# Substitutions in an antibody Fv against a HicB family antitoxin

The target is the HicB family antitoxin component of a toxin-antitoxin system from Lactobacillaceae.

Target sequence: MKKKFQNVVDAYPVIISYDSNETEYPYFAHIVDLDSDTTGQSLEDVIKMARCAIGDEIIARQDEGLDVPKASRNVQADSKDDIVTYIDINVNKYRATIDNRTVKKTVTIPSYLNELGQEKGINFSEALTNTLREKLNI

Starting Fv, numbered sequentially along each chain: VH: EVQLQESGPGLVKPSQSLSLTCTVTGYSGARSRMLNWLRQLPGNKLEWMGYILGLDTHLYNPSLKRRISITRDTSKNQFFLQLNSVTTEDTATYYCARGITNNYGRILYWGQGTSVTVSS VL: DIQMTQTTSSLSASLGDRVTISCRASQDIDNYLNWYQQKPDGTVKLLIYYASNLESGVPSRFSGSGSGTDYSLTISNLDQDDIATYFCQQSKRRRLTFGGGTKLEIK

All structures and binding effects described here are computed predictions, not measurements.

## Heavy-chain L59F

The first candidate changes L to F at heavy-chain position 59, in CDR-H2, and its predicted affinity is lower. L59 packs against E22 in a target loop. With F59, the complex cannot be modelled with confidence, so no contacts explain the decline. The starting Fv remains the working design.

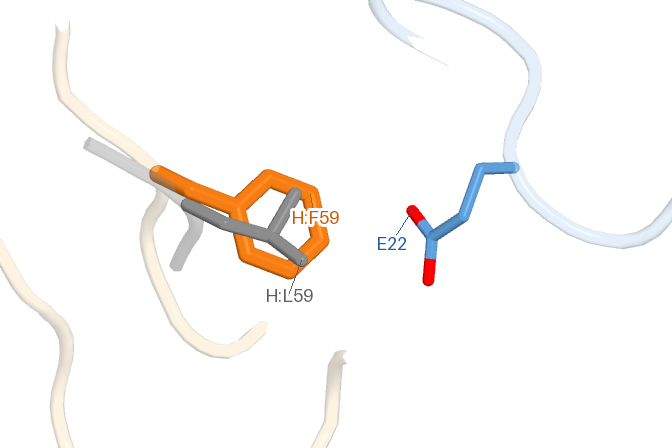
Heavy-chain L59F beside target E22, with the old side chain in gray, the new one in orange and target residues in blue. Throughout, dashed lines are the polar contacts of just the one model drawn; the discussion ignores those that don't recur across predictions.

## Heavy-chain G54N and N103H

Substituting G to N at heavy-chain position 54 (CDR-H2) and N to H at position 103 (CDR-H3) leaves computed binding about level. The original residues only graze target D37 and D78, respectively. N54 packs on target A53 and H103 hydrogen-bonds to D78, but heavy-chain L55 loses its packing on A53, among other shifts. Gains and losses may offset each other, and neither substitution is kept.

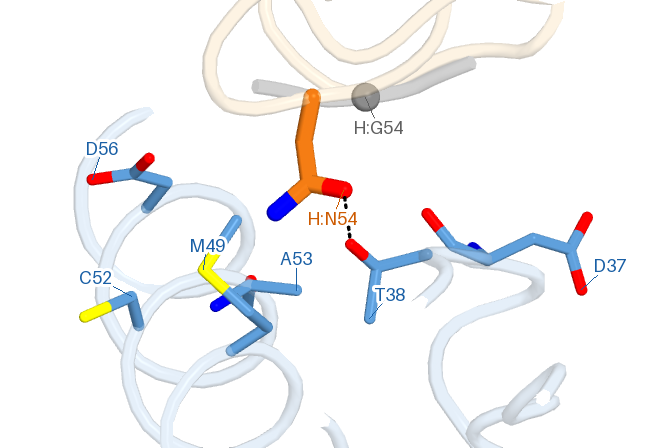
Heavy-chain G54N with target D37, T38 and A53.

## Heavy-chain S32G

With S to G at heavy-chain position 32, in CDR-H1, the Fv is predicted to bind much more tightly. S32 makes only marginal contact with target D35 and E57, whereas G32 forms a backbone-to-backbone hydrogen bond with D37. The backbones of heavy-chain R31 and G54 also gain bonds to target E57 and T38. Glycine, flexible and free of a side chain, probably lets the loop settle against the target strand. This candidate becomes the working design.

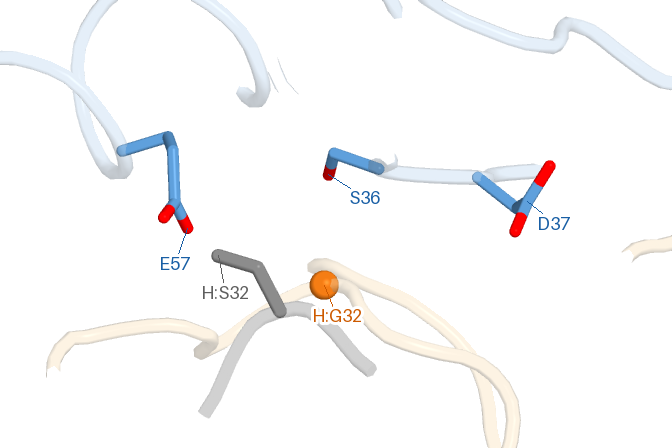
Heavy-chain S32G with target S36, D37 and E57.

## Heavy-chain T57Q

The modelled interaction gets stronger with T to Q at heavy-chain position 57, in CDR-H2. The short threonine hardly reaches target T38, T39 and M49. Glutamine packs on both target threonines and hydrogen-bonds to T38 and the backbone of T39. Its longer reach and polar amide appear to suit this strand, outweighing the hydrogen bonds lost by heavy-chain G54 and T101. Q57 joins G32 in the working design.

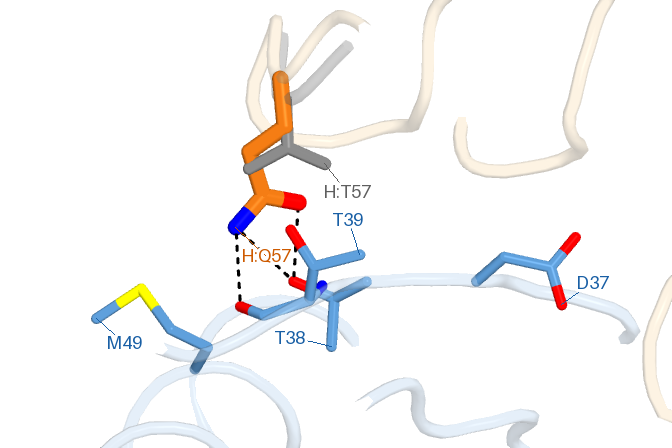
Heavy-chain T57Q with target T38, T39 and M49.

## Heavy-chain G29F and N102Q

Combining G to F at heavy-chain position 29 (CDR-H1) with N to Q at position 102 (CDR-H3) is predicted to impair binding. G29 brushes target E57, R61 and L66, while F29 finds no stable contact. Q102 keeps the packing on target I15 and H30 but trades a hydrogen bond to the I15 backbone for one to D78. Heavy-chain M34 also loses its backbone bond to target D37. This candidate alone cannot assign the cost, and both substitutions are dropped.

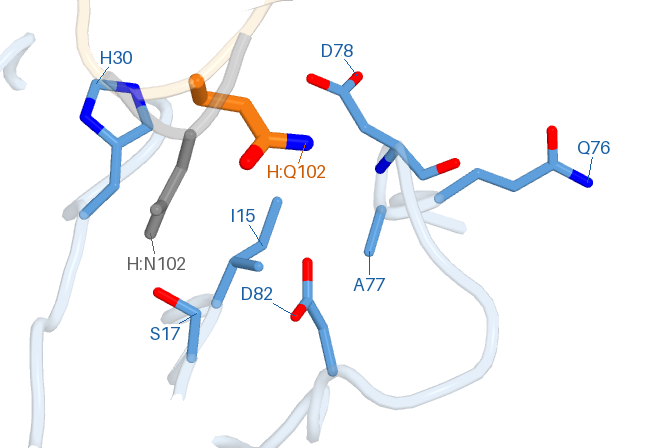
Heavy-chain N102Q with target I15, H30 and D78.

## Heavy-chain N102Q

On its own, N to Q at heavy-chain position 102 leaves predicted affinity essentially unchanged. Packing on target I15 and H30 persists, and the lost bond to the I15 backbone seems dispensable. This points to F29, alone or in combination, as the liability in the previous candidate. N102 stays.

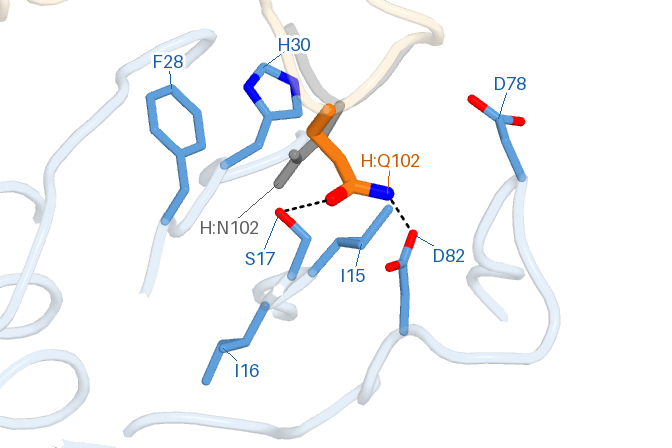
Heavy-chain N102Q with target I15, F28 and H30.

## Heavy-chain L53I

Computed binding holds steady after L to I at heavy-chain position 53, in CDR-H2. Both isomers pack on target F28, D37 and T38, suggesting that this strand surface accepts either branching pattern. The working design is unchanged.

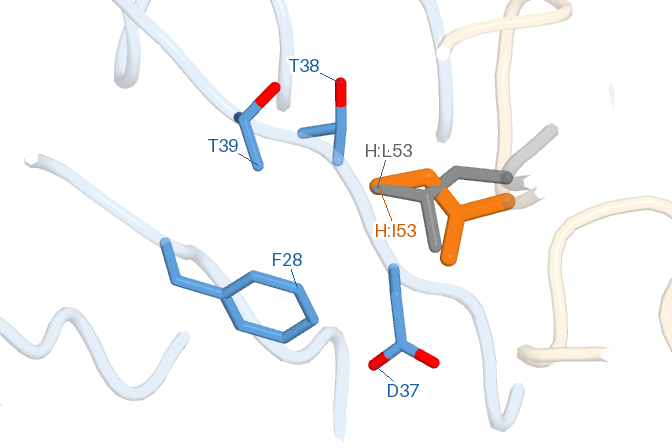
Heavy-chain L53I with target F28, D37 and T38.

## Heavy-chain G32L and light-chain R94K

This candidate pairs G to L at heavy-chain position 32 with R to K at light-chain position 94 (CDR-L3), and computed binding goes down. L32 loses the glycine's backbone bonds to target D37 and E57. K94 retains contact with target D19 and F28 and gains a hydrogen bond to S17, but gives up the arginine's bonds to the Y25 and P26 backbone. Crowding at position 32 would fit the earlier benefit of glycine, although either substitution could be responsible. Neither is kept.

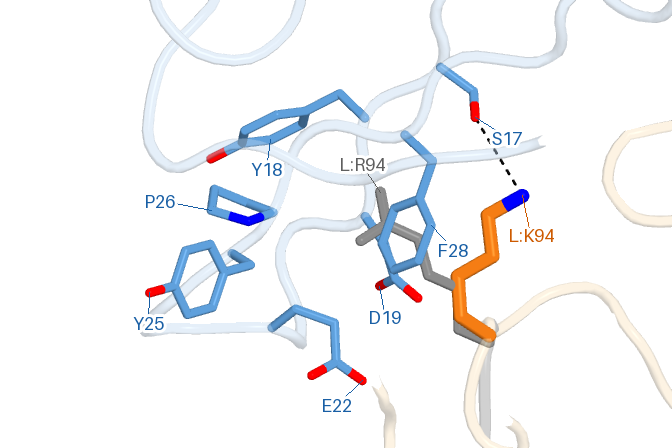
Light-chain R94K with target S17, D19, P26 and F28.

## Heavy-chain L55Q

The modelled interaction is about as strong with L to Q at heavy-chain position 55, in CDR-H2. Glutamine preserves the packing on M49 and A53 of a target helix and adds a hydrogen bond to T38. Nearby heavy-chain Q57 loses its bond to the T39 backbone, which may cancel the gain. L55 is retained.

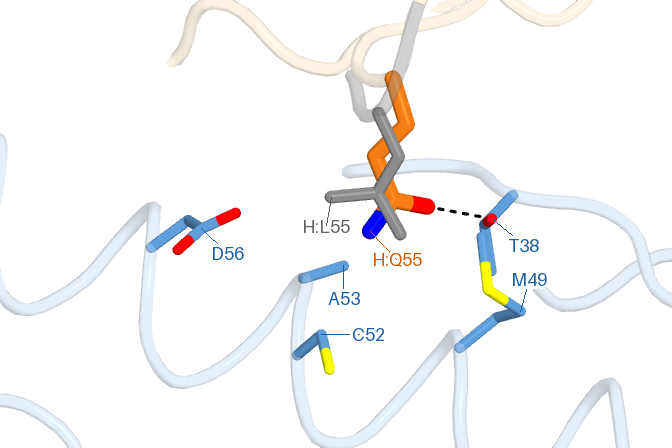
Heavy-chain L55Q with target T38, M49 and A53.

## Light-chain R94A

Changing R to A at light-chain position 94 gives an Fv that is predicted to bind more weakly. The backbone bond to target D19 survives, but the packing on P26 and F28 and the hydrogen bonds to the Y25 and P26 backbone disappear. Arginine offers both a long nonpolar stem and a hydrogen-donating tip, which alanine evidently cannot replace. R94 stays.

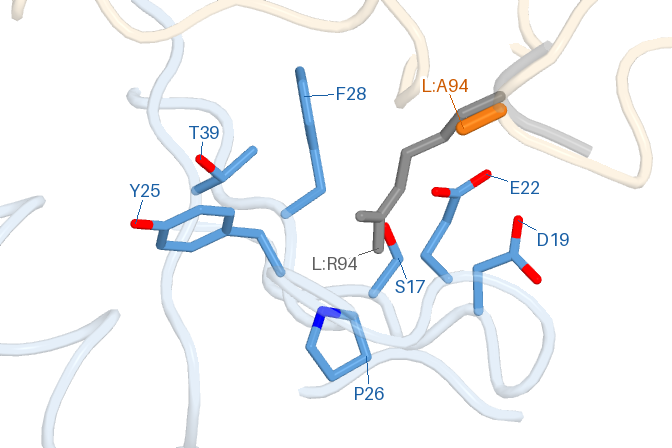
Light-chain R94A with target D19, Y25, P26 and F28.

## Heavy-chain N102Y

With N to Y at heavy-chain position 102, predicted affinity is much the same. Like glutamine, tyrosine packs on target I15 and H30 without bonding to the I15 backbone. The site appears to have room for a ring but to gain nothing from it, and the substitution is not adopted.

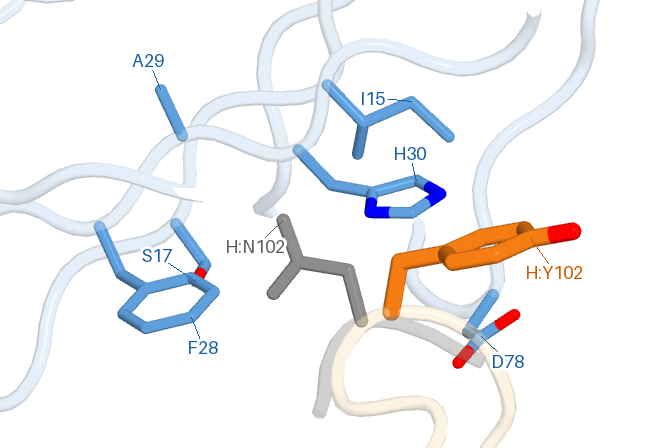
Heavy-chain N102Y with target I15, F28 and H30.

## Heavy-chain G29I

The substitution G to I at heavy-chain position 29 makes the modelled interaction weaker. I29 has no lasting target contact, and the changes lie elsewhere: heavy-chain R31 comes near the like-charged target R61, M34 loses its backbone bond to D37, and L53 leaves F28. As with phenylalanine, a bulky hydrophobic residue may disturb CDR-H1 without finding a partner. G29 is retained.

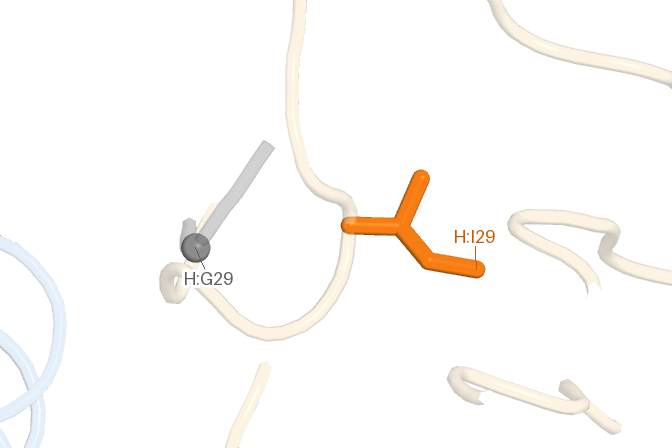
Heavy-chain G29I, with the old binder laid onto the new pose and no target residue close enough to be drawn.

## Light-chain R93L

Predicted affinity is lower after R to L at light-chain position 93, in CDR-L3. Leucine still packs on target N21 but cannot form the arginine's salt bridge with D19. That charge pairing likely matters, since a regained hydrogen bond from heavy-chain T101 to target D37 does not compensate. The working design keeps R93.

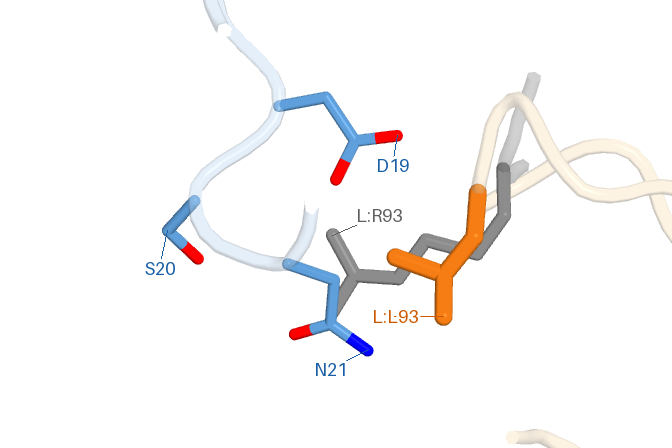
Light-chain R93L with target D19, S20 and N21.

## Heavy-chain Y104F

Computed binding shows no clear change with Y to F at heavy-chain position 104, in CDR-H3. The ring still packs on target D78, although the backbone bond to that residue is lost, as is the salt bridge from light-chain R95 to target E22. The tyrosine hydroxyl appears unnecessary, but removing it brings no advantage, so Y104 stays.

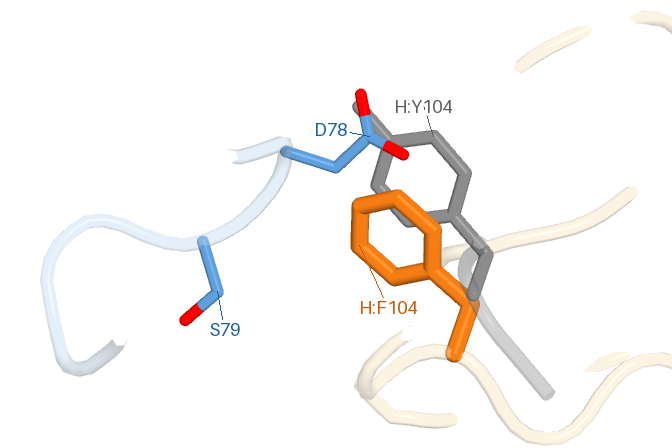
Heavy-chain Y104F with target D78 and S79.

## Heavy-chain L53S

When L to S is introduced at heavy-chain position 53, computed binding goes down sharply. Leucine packs on target F28, D37 and T38, whereas serine only skims D37. The backbone bond between heavy-chain G32 and target D37 is also lost. Given that isoleucine is tolerated, hydrophobic bulk here probably both covers the strands and helps hold CDR-H1 against them. The substitution is dropped.

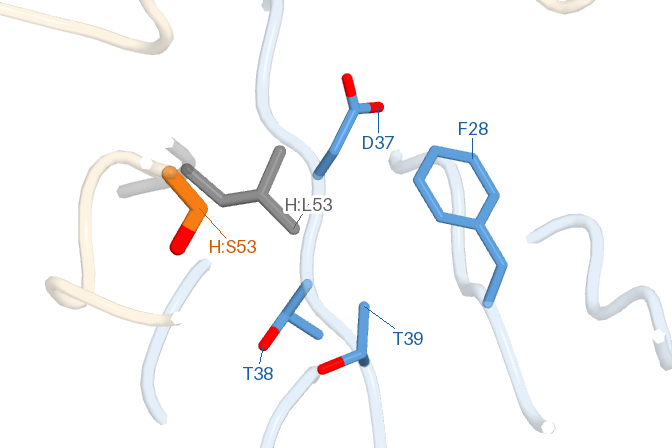
Heavy-chain L53S with target F28, D37 and T38.

## Heavy-chain G29R and R33Y

Together, G to R at heavy-chain position 29 and R to Y at position 33, both in CDR-H1, leave predicted affinity about where it was. R29 makes only glancing contact with target E57 and L66. Y33 exchanges the salt bridge with target D35 for a backbone-to-backbone bond, while heavy-chain T101 gains contact with D37. Position 29 can thus hold a large, charged residue in this pairing, although opposing effects could be hidden. Neither substitution is kept.

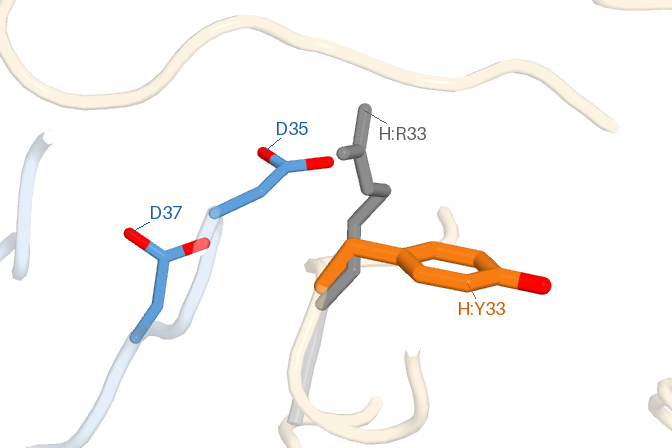
Heavy-chain R33Y with target D35 and D37.

## Heavy-chain L53I and G54A

The pair L to I at heavy-chain position 53 and G to A at position 54 is predicted to improve binding. I53 preserves the packing on target F28, D37 and T38. A54 replaces glycine's faint contact with a backbone-to-backbone hydrogen bond to D37, while heavy-chain M34 loses its bond to that residue. Because I53 alone is neutral, the gain probably comes from A54 or from the combination; alanine may steady the loop in a bonding conformation. Both substitutions enter the working design.

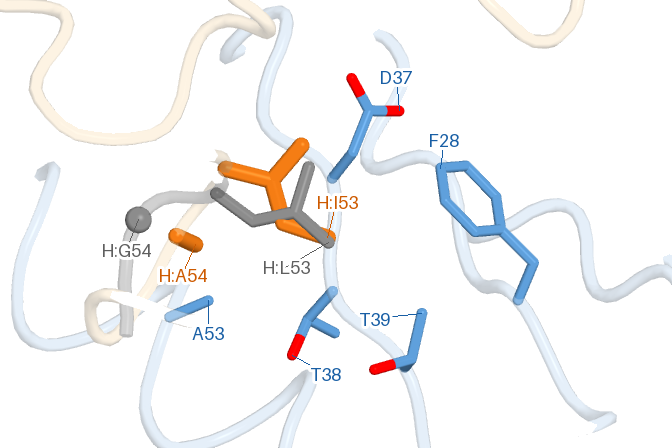
Heavy-chain L53I and G54A with target F28, D37 and T38.

## The resulting design and what the target favors

The best design carries heavy-chain S32G, L53I, G54A and T57Q. Its interface is modelled with confidence, and its predicted affinity is much higher than that of the starting Fv.

Final Fv: VH: EVQLQESGPGLVKPSQSLSLTCTVTGYSGARGRMLNWLRQLPGNKLEWMGYIIALDQHLYNPSLKRRISITRDTSKNQFFLQLNSVTTEDTATYYCARGITNNYGRILYWGQGTSVTVSS VL: DIQMTQTTSSLSASLGDRVTISCRASQDIDNYLNWYQQKPDGTVKLLIYYASNLESGVPSRFSGSGSGTDYSLTISNLDQDDIATYFCQQSKRRRLTFGGGTKLEIK

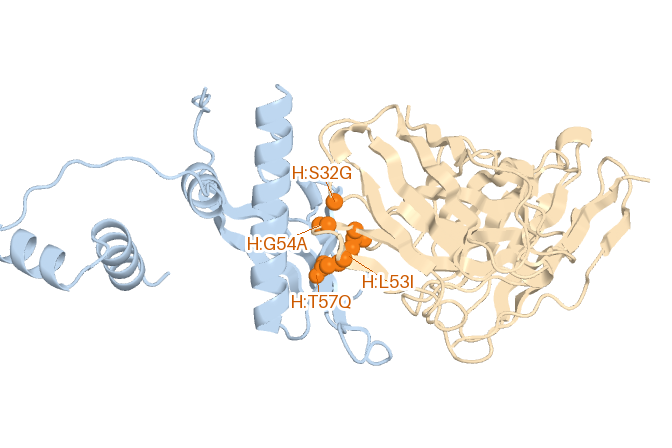
The final complex, with the target in pale blue, the binder in pale orange and side chains that differ from the start as orange spheres.

The predictions favor close contact with the target strand from D35 to T39, together with neighboring F28. On the heavy chain, this means small residues whose backbones bond to D37 (G32 and A54), a branched hydrophobic residue at position 53, and a long polar side chain such as Q57 to reach T38 and T39. On the light chain, they favor R93 to pair with target D19 and R94 to lie against F28. Heavy-chain positions 55, 102 and 104 tolerate the alternatives tested without a predicted gain.

The predictions disfavor serine at heavy-chain positions 32 and 53, bulky hydrophobic residues at position 29, and replacing the arginine at light-chain position 93 with leucine or at 94 with alanine. Heavy-chain F59 also fares worse, though for no clear structural reason.